# Reading the interface between an antibody Fv and a PadR regulator

The target is a PadR family transcriptional regulator from Cyanophyceae: MALSHAILAAINDCPCSGYDLAKRFDGSVGFFWNATHQQIYRELTKLEEQSQLDARLVQQEHRPDKKIYTLTSKGEETLRSWIE

The starting Fv, numbered sequentially along each chain, is: VH: QVQLLESGGKLVKPGGSLRLSCAASGFTFNEAVMIWIRQAPGKGLEWISYIGMLGGNKIYADSLMGRFTISRDNAKNSLYLQMNSLRTEDTAVYYCARAKIIDLPGGDLYDSYAHWGQGTLVTVSS VL: DIVMTQSPLSLPVTPGEPASISCRSSQSLLDSAGYNELEWYLQKPGQSPQLLIYLASRRFSGVPDRFSGSGSGTDFTLKISRVEAEDAGVYYCMQNYDAHYTFGGGTKVEIK

Here is the predicted structure of the unmutated complex.
């Protein structure tokens, strides 16, 4: 299973930030990834550039805005084709 | 104030085992990636292991040949390195380091290894 | 693994003079968001390494402005505009682009 597909599946289950996603992957027994935070963040950016994810900026107190990721229709199609 | 304190370094014979500890304070431990780095006497820095915030993601340098295990106990704010089948080339000062998460413009994130411990010396000799 | 090559290996400097240290990577460290994932560290004699620069060019908090980092892709430079006695030590670059982090071999800066 590619990191990109694991990301799409996780975001499909629950839209979240890159920080929350990295923490979910690290806490999940079902994911066996040798990916650093930086590799996850890089893959999120790539999926956004490919229009498989949308990101919206959410304001934070005393911190730069954070991105919250959701699947696009293209992202859902990619995930569906992998499952099949 | 962020503090990291390694312990457990000592003289061991080749083929032996040793467990290193790193005690952390001054930050939320379960929100930080941790790494181990070593430095052989008179030599440069070598990254050896990475552990995710909750301990599920573990990455090792190929040079370790599966002999070391990183772990953490977030309830005790402690990081560990279990070293087995020790060799003379494992002689080094072992450092732990913690990632600081940096928020970048546009919502991007970056982990910077800003905080290092003082190191603990492991000597592997007959 | 990504190979990090530093030069020079040793750099004697007269106090008040500039110093420049080169770091080259065997592949690009430029990520998809446009950031170069490279850090610079100083290890003073008898001490653990301390972070100077992150993302190739950004000074860490408390680092004097005489330190500056530059470069992109595979070629990176750390400059000290006016070396002080406290700047003596070994300087390392490190990439955290790949899962297997690697350091350069180090550059020893000595005050003559």

Nothing here is measured: every structure and every effect on binding is a computed prediction.

## CDR-H3 and the neighbouring loops

Problem: Relative to the starting design, our first reference, would heavy-chain K100E be expected to raise or lower binding?

Solution: Neither; binding would likely be unchanged, so the reference stays. Neither lysine nor glutamate keeps a contact with the target, which may explain why reversing the charge matters little.

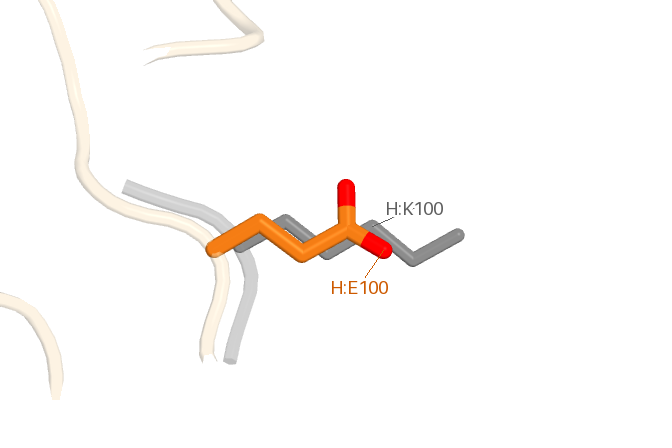
Heavy-chain K100E, with the old side chain gray and the new one orange; target residues, blue in close-ups, are too distant to appear. Only one of the repeated predictions is pictured each time, with dashes for its possible hydrogen bonds; only those that persist from model to model count as bonds in the text.

Problem: Do heavy-chain V33P and G106E together gain affinity?

Solution: No, predicted affinity is about the same, and neither is kept. Proline rests against target His37 as valine does, while heavy-chain position 106 still only grazes target Leu57 and Lys67.

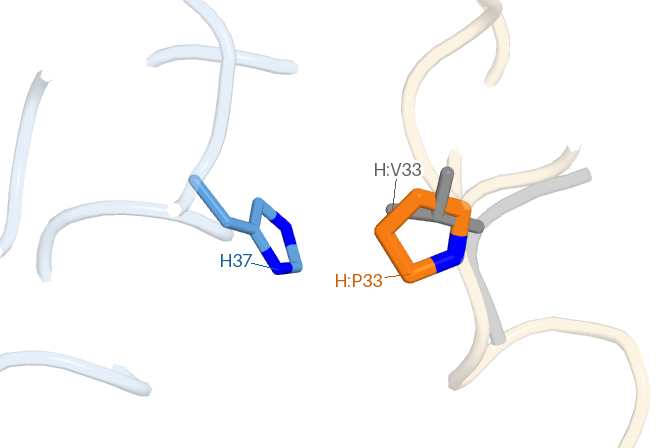
Heavy-chain V33P beside target His37.

Problem: How does the heavy-chain G107D mutant stack up against the reference?

Solution: Behind it in predicted binding. The aspartate's backbone hydrogen-bonds to target Tyr41 and Asp65, but neighbouring heavy-chain Asp108 loses its salt bridge to target Lys67, and hydrogen bonds to target His37 and Gln38 disappear. The loop may need glycine's flexibility.

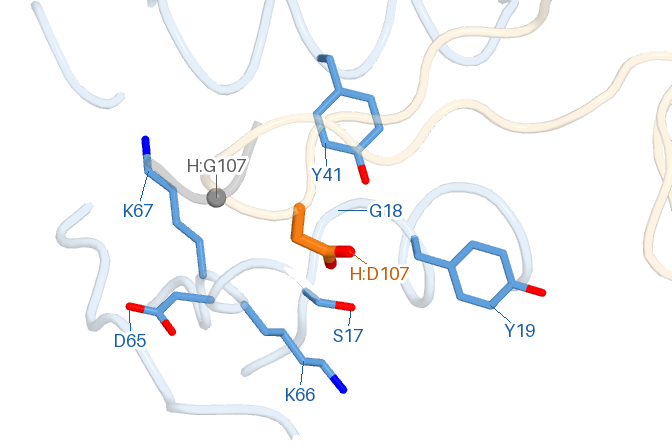
Heavy-chain G107D among target Tyr41, Asp65, Lys66 and Lys67.

Problem: What is the verdict on heavy-chain Y110M?

Solution: Detrimental, the prediction says. Methionine, like tyrosine, lies against target Gln38, yet heavy-chain residues 54 to 56 lose their backbone hydrogen bonds to target Asp26. The aromatic ring may help set the angle of the whole Fv.

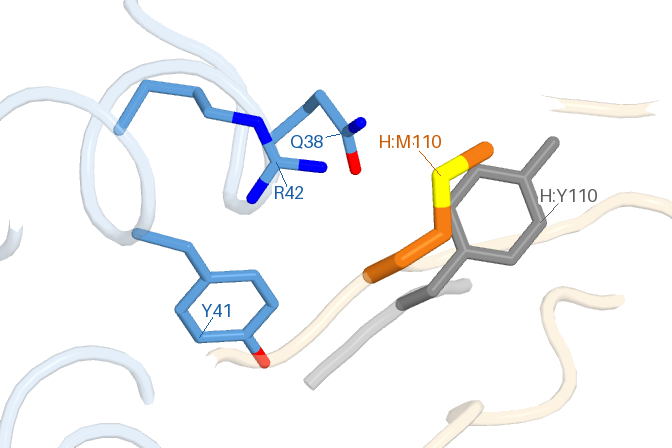
Heavy-chain Y110M with target Gln38, Tyr41 and Arg42.

Problem: How would you characterise the outcome of heavy-chain D103Y and G106E with light-chain E37G and A99H?

Solution: Predicted binding improves, and this mutant becomes the reference. Heavy-chain Tyr103 gives up aspartate's salt bridge to target Arg63 but spreads across target Gln60, Arg63, Pro64 and Lys66, whose aliphatic portions suit a broad ring. Heavy-chain Glu106 stays peripheral. Light-chain position 37 loses its hydrogen bond to target Gln38, while light-chain His99 settles against target Gln39. The gain comes despite three lost backbone bonds to target Asp26, and no single mutation can claim it.

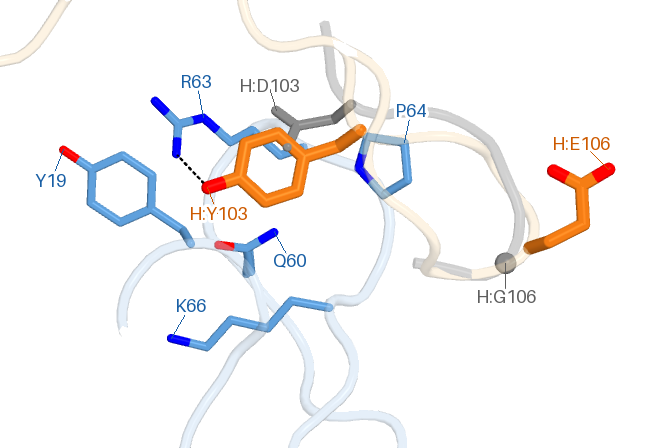
Heavy-chain D103Y and G106E with target Gln60, Arg63, Pro64 and Lys66.

Problem: Would heavy-chain E31K with D111T be expected to raise or lower binding?

Solution: Lower it, most likely. Threonine keeps the backbone bond to target Gln38, adds another hydrogen bond there and meets target Tyr41, so the contacts do not explain the loss. Possibly heavy-chain Lys31 is repelled by target Lys23, which the glutamate brushes.

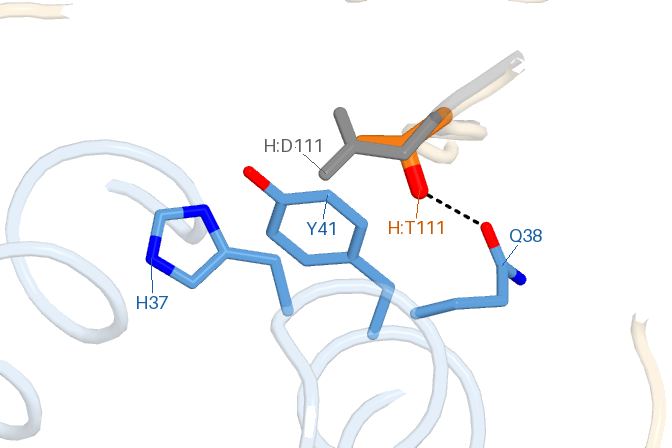
Heavy-chain D111T with target His37, Gln38 and Tyr41.

Problem: Are heavy-chain P105Y and E106L a gain-of-affinity pair?

Solution: No, they reduce predicted affinity. Tyrosine loses proline's light touch on target Pro64, and leucine, like glutamate, only skims target Leu57 and Lys67. Heavy-chain Asp108 also leaves target Thr45. The loop may be giving up proline's rigidity for nothing in return.

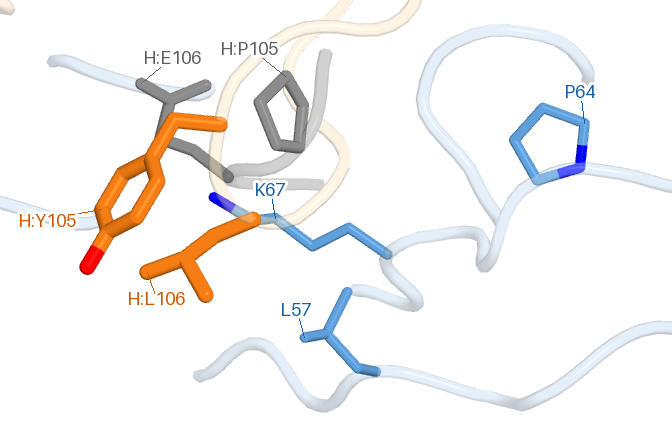
Heavy-chain P105Y and E106L near target Leu57, Pro64 and Lys67.

## The loops around target Asp26, His37 and Thr45

Problem: How does a mutant with heavy-chain Y50I and G52D and light-chain G37N and Y101H compare with the reference?

Solution: Far behind it in predicted binding. No reliable bound arrangement emerges, so new contacts cannot be read. In the reference, heavy-chain Tyr50 lies against target Thr36 and hydrogen-bonds to the backbone of target His37; the other three positions hardly reach the target. Losing that tyrosine, or placing an aspartate near target Asp26, could be costly.

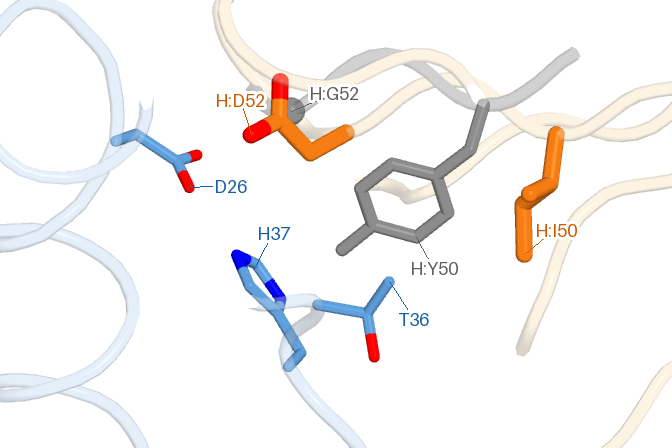
Heavy-chain Y50I and G52D with target Asp26, Thr36 and His37.

Problem: What is the verdict on heavy-chain V33P alone?

Solution: Beneficial in the prediction, and it joins the reference. Proline keeps valine's contact with target His37, and heavy-chain residues 54 to 56 regain their backbone bonds to target Asp26. A stiffer CDR-H1 may help seat CDR-H2. The starting design already has those bonds, which could explain why V33P with G106E is neutral there.

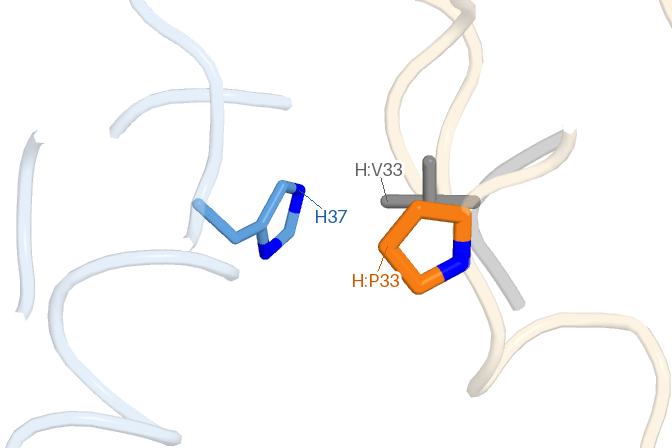
Heavy-chain V33P against target His37.

Problem: How would you describe the outcome of heavy-chain D108Q with light-chain S32G?

Solution: Predicted binding is greatly impaired. Heavy-chain Asp108 touches target Thr45 and forms a salt bridge with target Lys67; neutral glutamine does neither. That probably outweighs any relief from the like charge of target Glu48. Light-chain position 32 remains marginal, though its glycine may contribute to the loss.

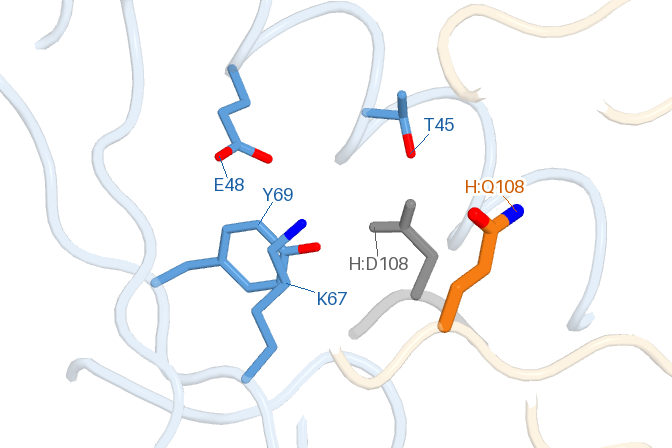
Heavy-chain D108Q with target Thr45, Glu48, Lys67 and Tyr69.

## The surface around target Arg63 and Tyr19

Problem: Should heavy-chain F29D with K100E raise or lower binding?

Solution: Raise it, most likely, and both enter the reference. Where phenylalanine has no lasting contact, heavy-chain Asp29 forms a salt bridge with target Arg63, and heavy-chain Glu31 gains another with target Lys23. Heavy-chain Glu100 stays clear of the target. Its earlier neutrality points to F29D, although that comparison uses a different reference.

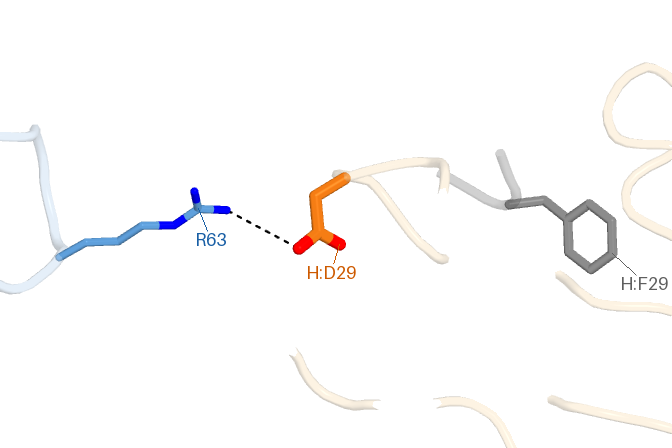
Heavy-chain F29D and target Arg63, with the old binder laid onto the new pose.

Problem: Do heavy-chain Y50W and Y103H bring a gain of affinity?

Solution: No, predicted affinity falls sharply. Tryptophan covers target Thr36 and His37 but lacks tyrosine's hydrogen bond. The smaller histidine retains only target Pro64 from the patch that heavy-chain Tyr103 spans. Either change could be responsible.

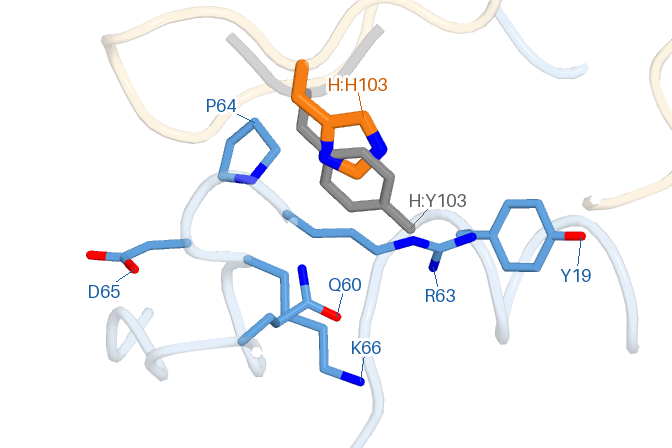
Heavy-chain Y103H with target Gln60, Arg63, Pro64 and Lys66.

Problem: Where does heavy-chain L109Y with light-chain S32G stand against the reference?

Solution: Far behind, as modelled. Leucine fits against target Gly18, Tyr19 and Tyr41; tyrosine loses the first of these, and heavy-chain Asp108 slips off target Thr45. The ring may be too bulky. However, light-chain S32G, despite scant contact, now features in two large losses and cannot be cleared.

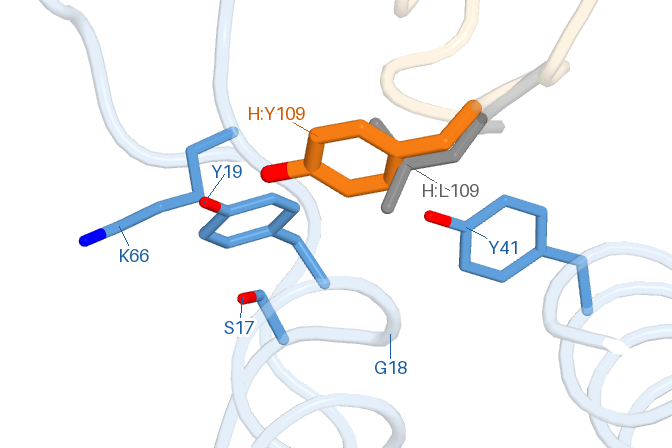
Heavy-chain L109Y with target Gly18, Tyr19 and Tyr41.

## CDR-H2 and its surroundings

Problem: What is the verdict on heavy-chain Y50F, G56P and I59L with light-chain S32K?

Solution: Detrimental to predicted binding. Phenylalanine keeps target Thr36 but, lacking a hydroxyl, loses the bond to target His37. Proline meets target Gly27, Gly30 and Phe31 but has no amide hydrogen for target Asp26, and its neighbours' backbone bonds there rearrange or vanish. Leucine adds contact with target Thr36, while lysine stays peripheral. The extra packing apparently cannot replace the hydrogen bonds.

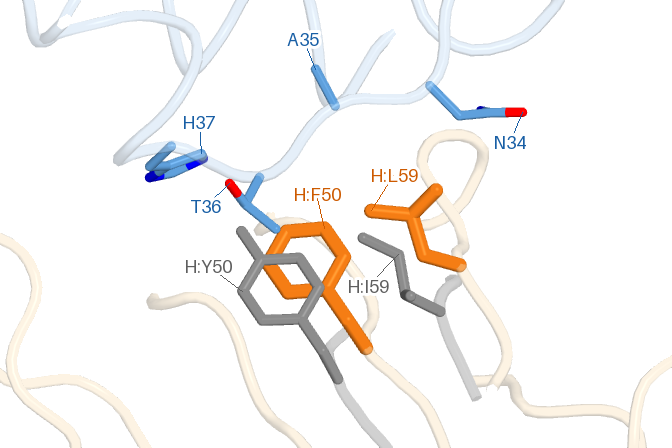
Heavy-chain Y50F and I59L with target Asn34, Ala35, Thr36 and His37.

Problem: How would you characterise heavy-chain E31R, Y50N and L109P with light-chain S32T?

Solution: Modelled binding is severely impaired. Arginine forfeits the salt bridge to target Lys23, the short asparagine scarcely reaches target Thr36, and proline keeps only target Tyr41 among leucine's partners. Threonine remains at the edge. With several sites disturbed together, the loss cannot be apportioned.

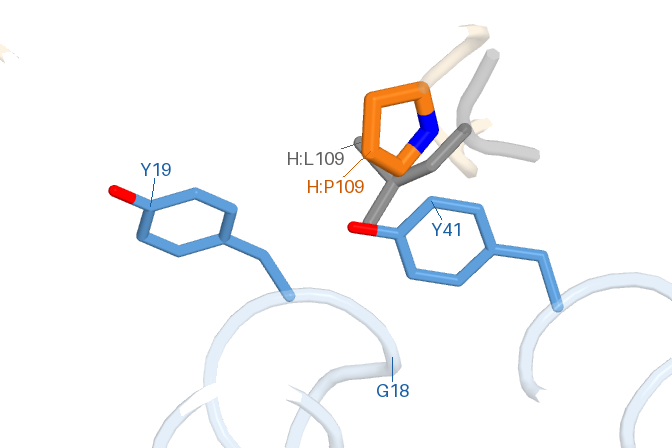
Heavy-chain L109P with target Gly18, Tyr19 and Tyr41.

Problem: Would you expect heavy-chain N57P with Y103I to raise or lower binding?

Solution: Lower it, most likely, and by a lot. Proline touches target Asp26 but loses asparagine's hydrogen bonds to target Asp26 and Ala35, and heavy-chain Gly55 and Gly56 lose their bonds too. Isoleucine, like histidine earlier, holds only target Pro64, suggesting that this patch needs tyrosine's reach.

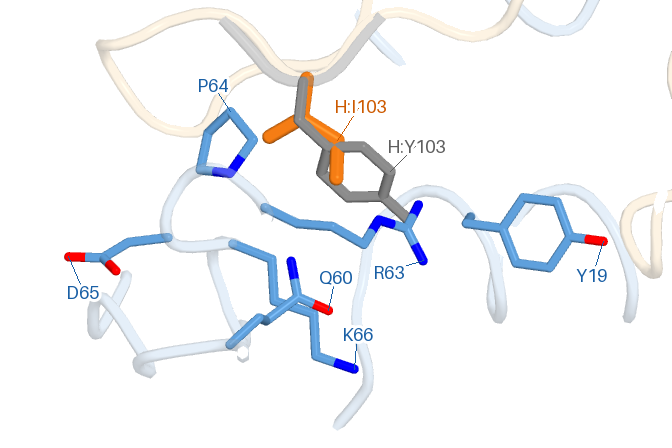
Heavy-chain Y103I with target Gln60, Arg63, Pro64 and Lys66.

Problem: Is heavy-chain G52R with M53I a gain-of-affinity combination?

Solution: No, it reduces computed affinity. Where glycine hardly makes contact, arginine hydrogen-bonds to the backbone of target Phe25, Phe32 and Ala35. Isoleucine preserves methionine's packing with target Tyr19, Lys23 and His37. However, heavy-chain Glu31 loses its salt bridge and heavy-chain Asn57 its bond to target Ala35, so the new contacts may displace more useful ones.

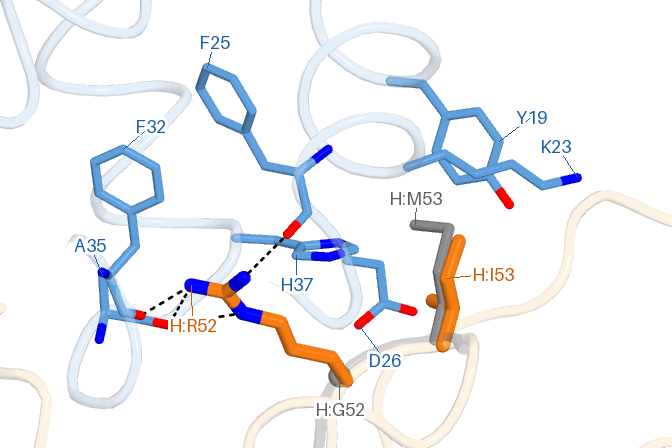
Heavy-chain G52R and M53I with target Tyr19, Lys23, Phe25, Asp26, Phe32, Ala35 and His37.

## The whole interface

The best design carries heavy-chain F29D, V33P, K100E, D103Y and G106E with light-chain E37G and A99H, and is predicted to bind far better than the start: VH: QVQLLESGGKLVKPGGSLRLSCAASGFTDNEAPMIWIRQAPGKGLEWISYIGMLGGNKIYADSLMGRFTISRDNAKNSLYLQMNSLRTEDTAVYYCARAEIIYLPEGDLYDSYAHWGQGTLVTVSS VL: DIVMTQSPLSLPVTPGEPASISCRSSQSLLDSAGYNGLEWYLQKPGQSPQLLIYLASRRFSGVPDRFSGSGSGTDFTLKISRVEAEDAGVYYCMQNYDHHYTFGGGTKVEIK

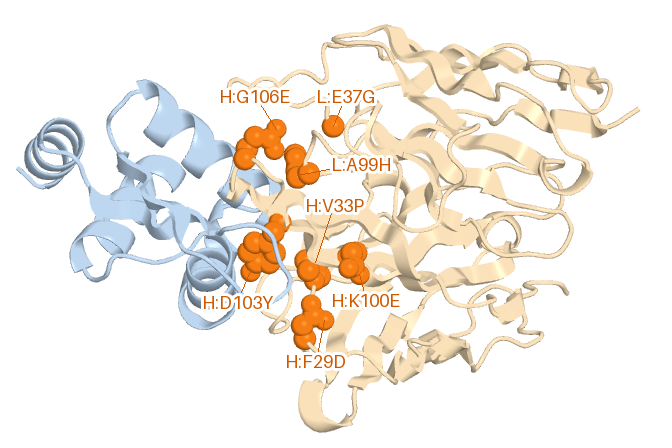
The final complex, with the target pale blue, the binder pale orange and side chains that differ from the start as orange spheres.

The predictions favor acidic side chains facing the target's basic ones: heavy-chain Asp29, Glu31 and Asp108 pair with target Arg63, Lys23 and Lys67, respectively. They also favor proline at heavy-chain 33 against target His37, and a CDR-H2 backbone that hydrogen-bonds to target Asp26 through heavy-chain residues 54 to 57.

The preferred packing uses a hydroxyl-bearing ring at heavy-chain 50, a broad tyrosine at heavy-chain 103, leucine at heavy-chain 109 against target Tyr19 and Tyr41, and tyrosine at heavy-chain 110 against target Gln38. Light-chain Asp31, Asn96 and Tyr97 hold target Arg42, though no mutant tests them.

The predictions discourage proline at heavy-chain 56 or 57, replacing heavy-chain Gly52 or Gly107, positive charge at heavy-chain 31, and neutralising heavy-chain Asp108. Most of these lessons come from combined mutations and remain inferences, but together they favor preserving the existing hydrogen bonds and salt bridges over simply adding contacts.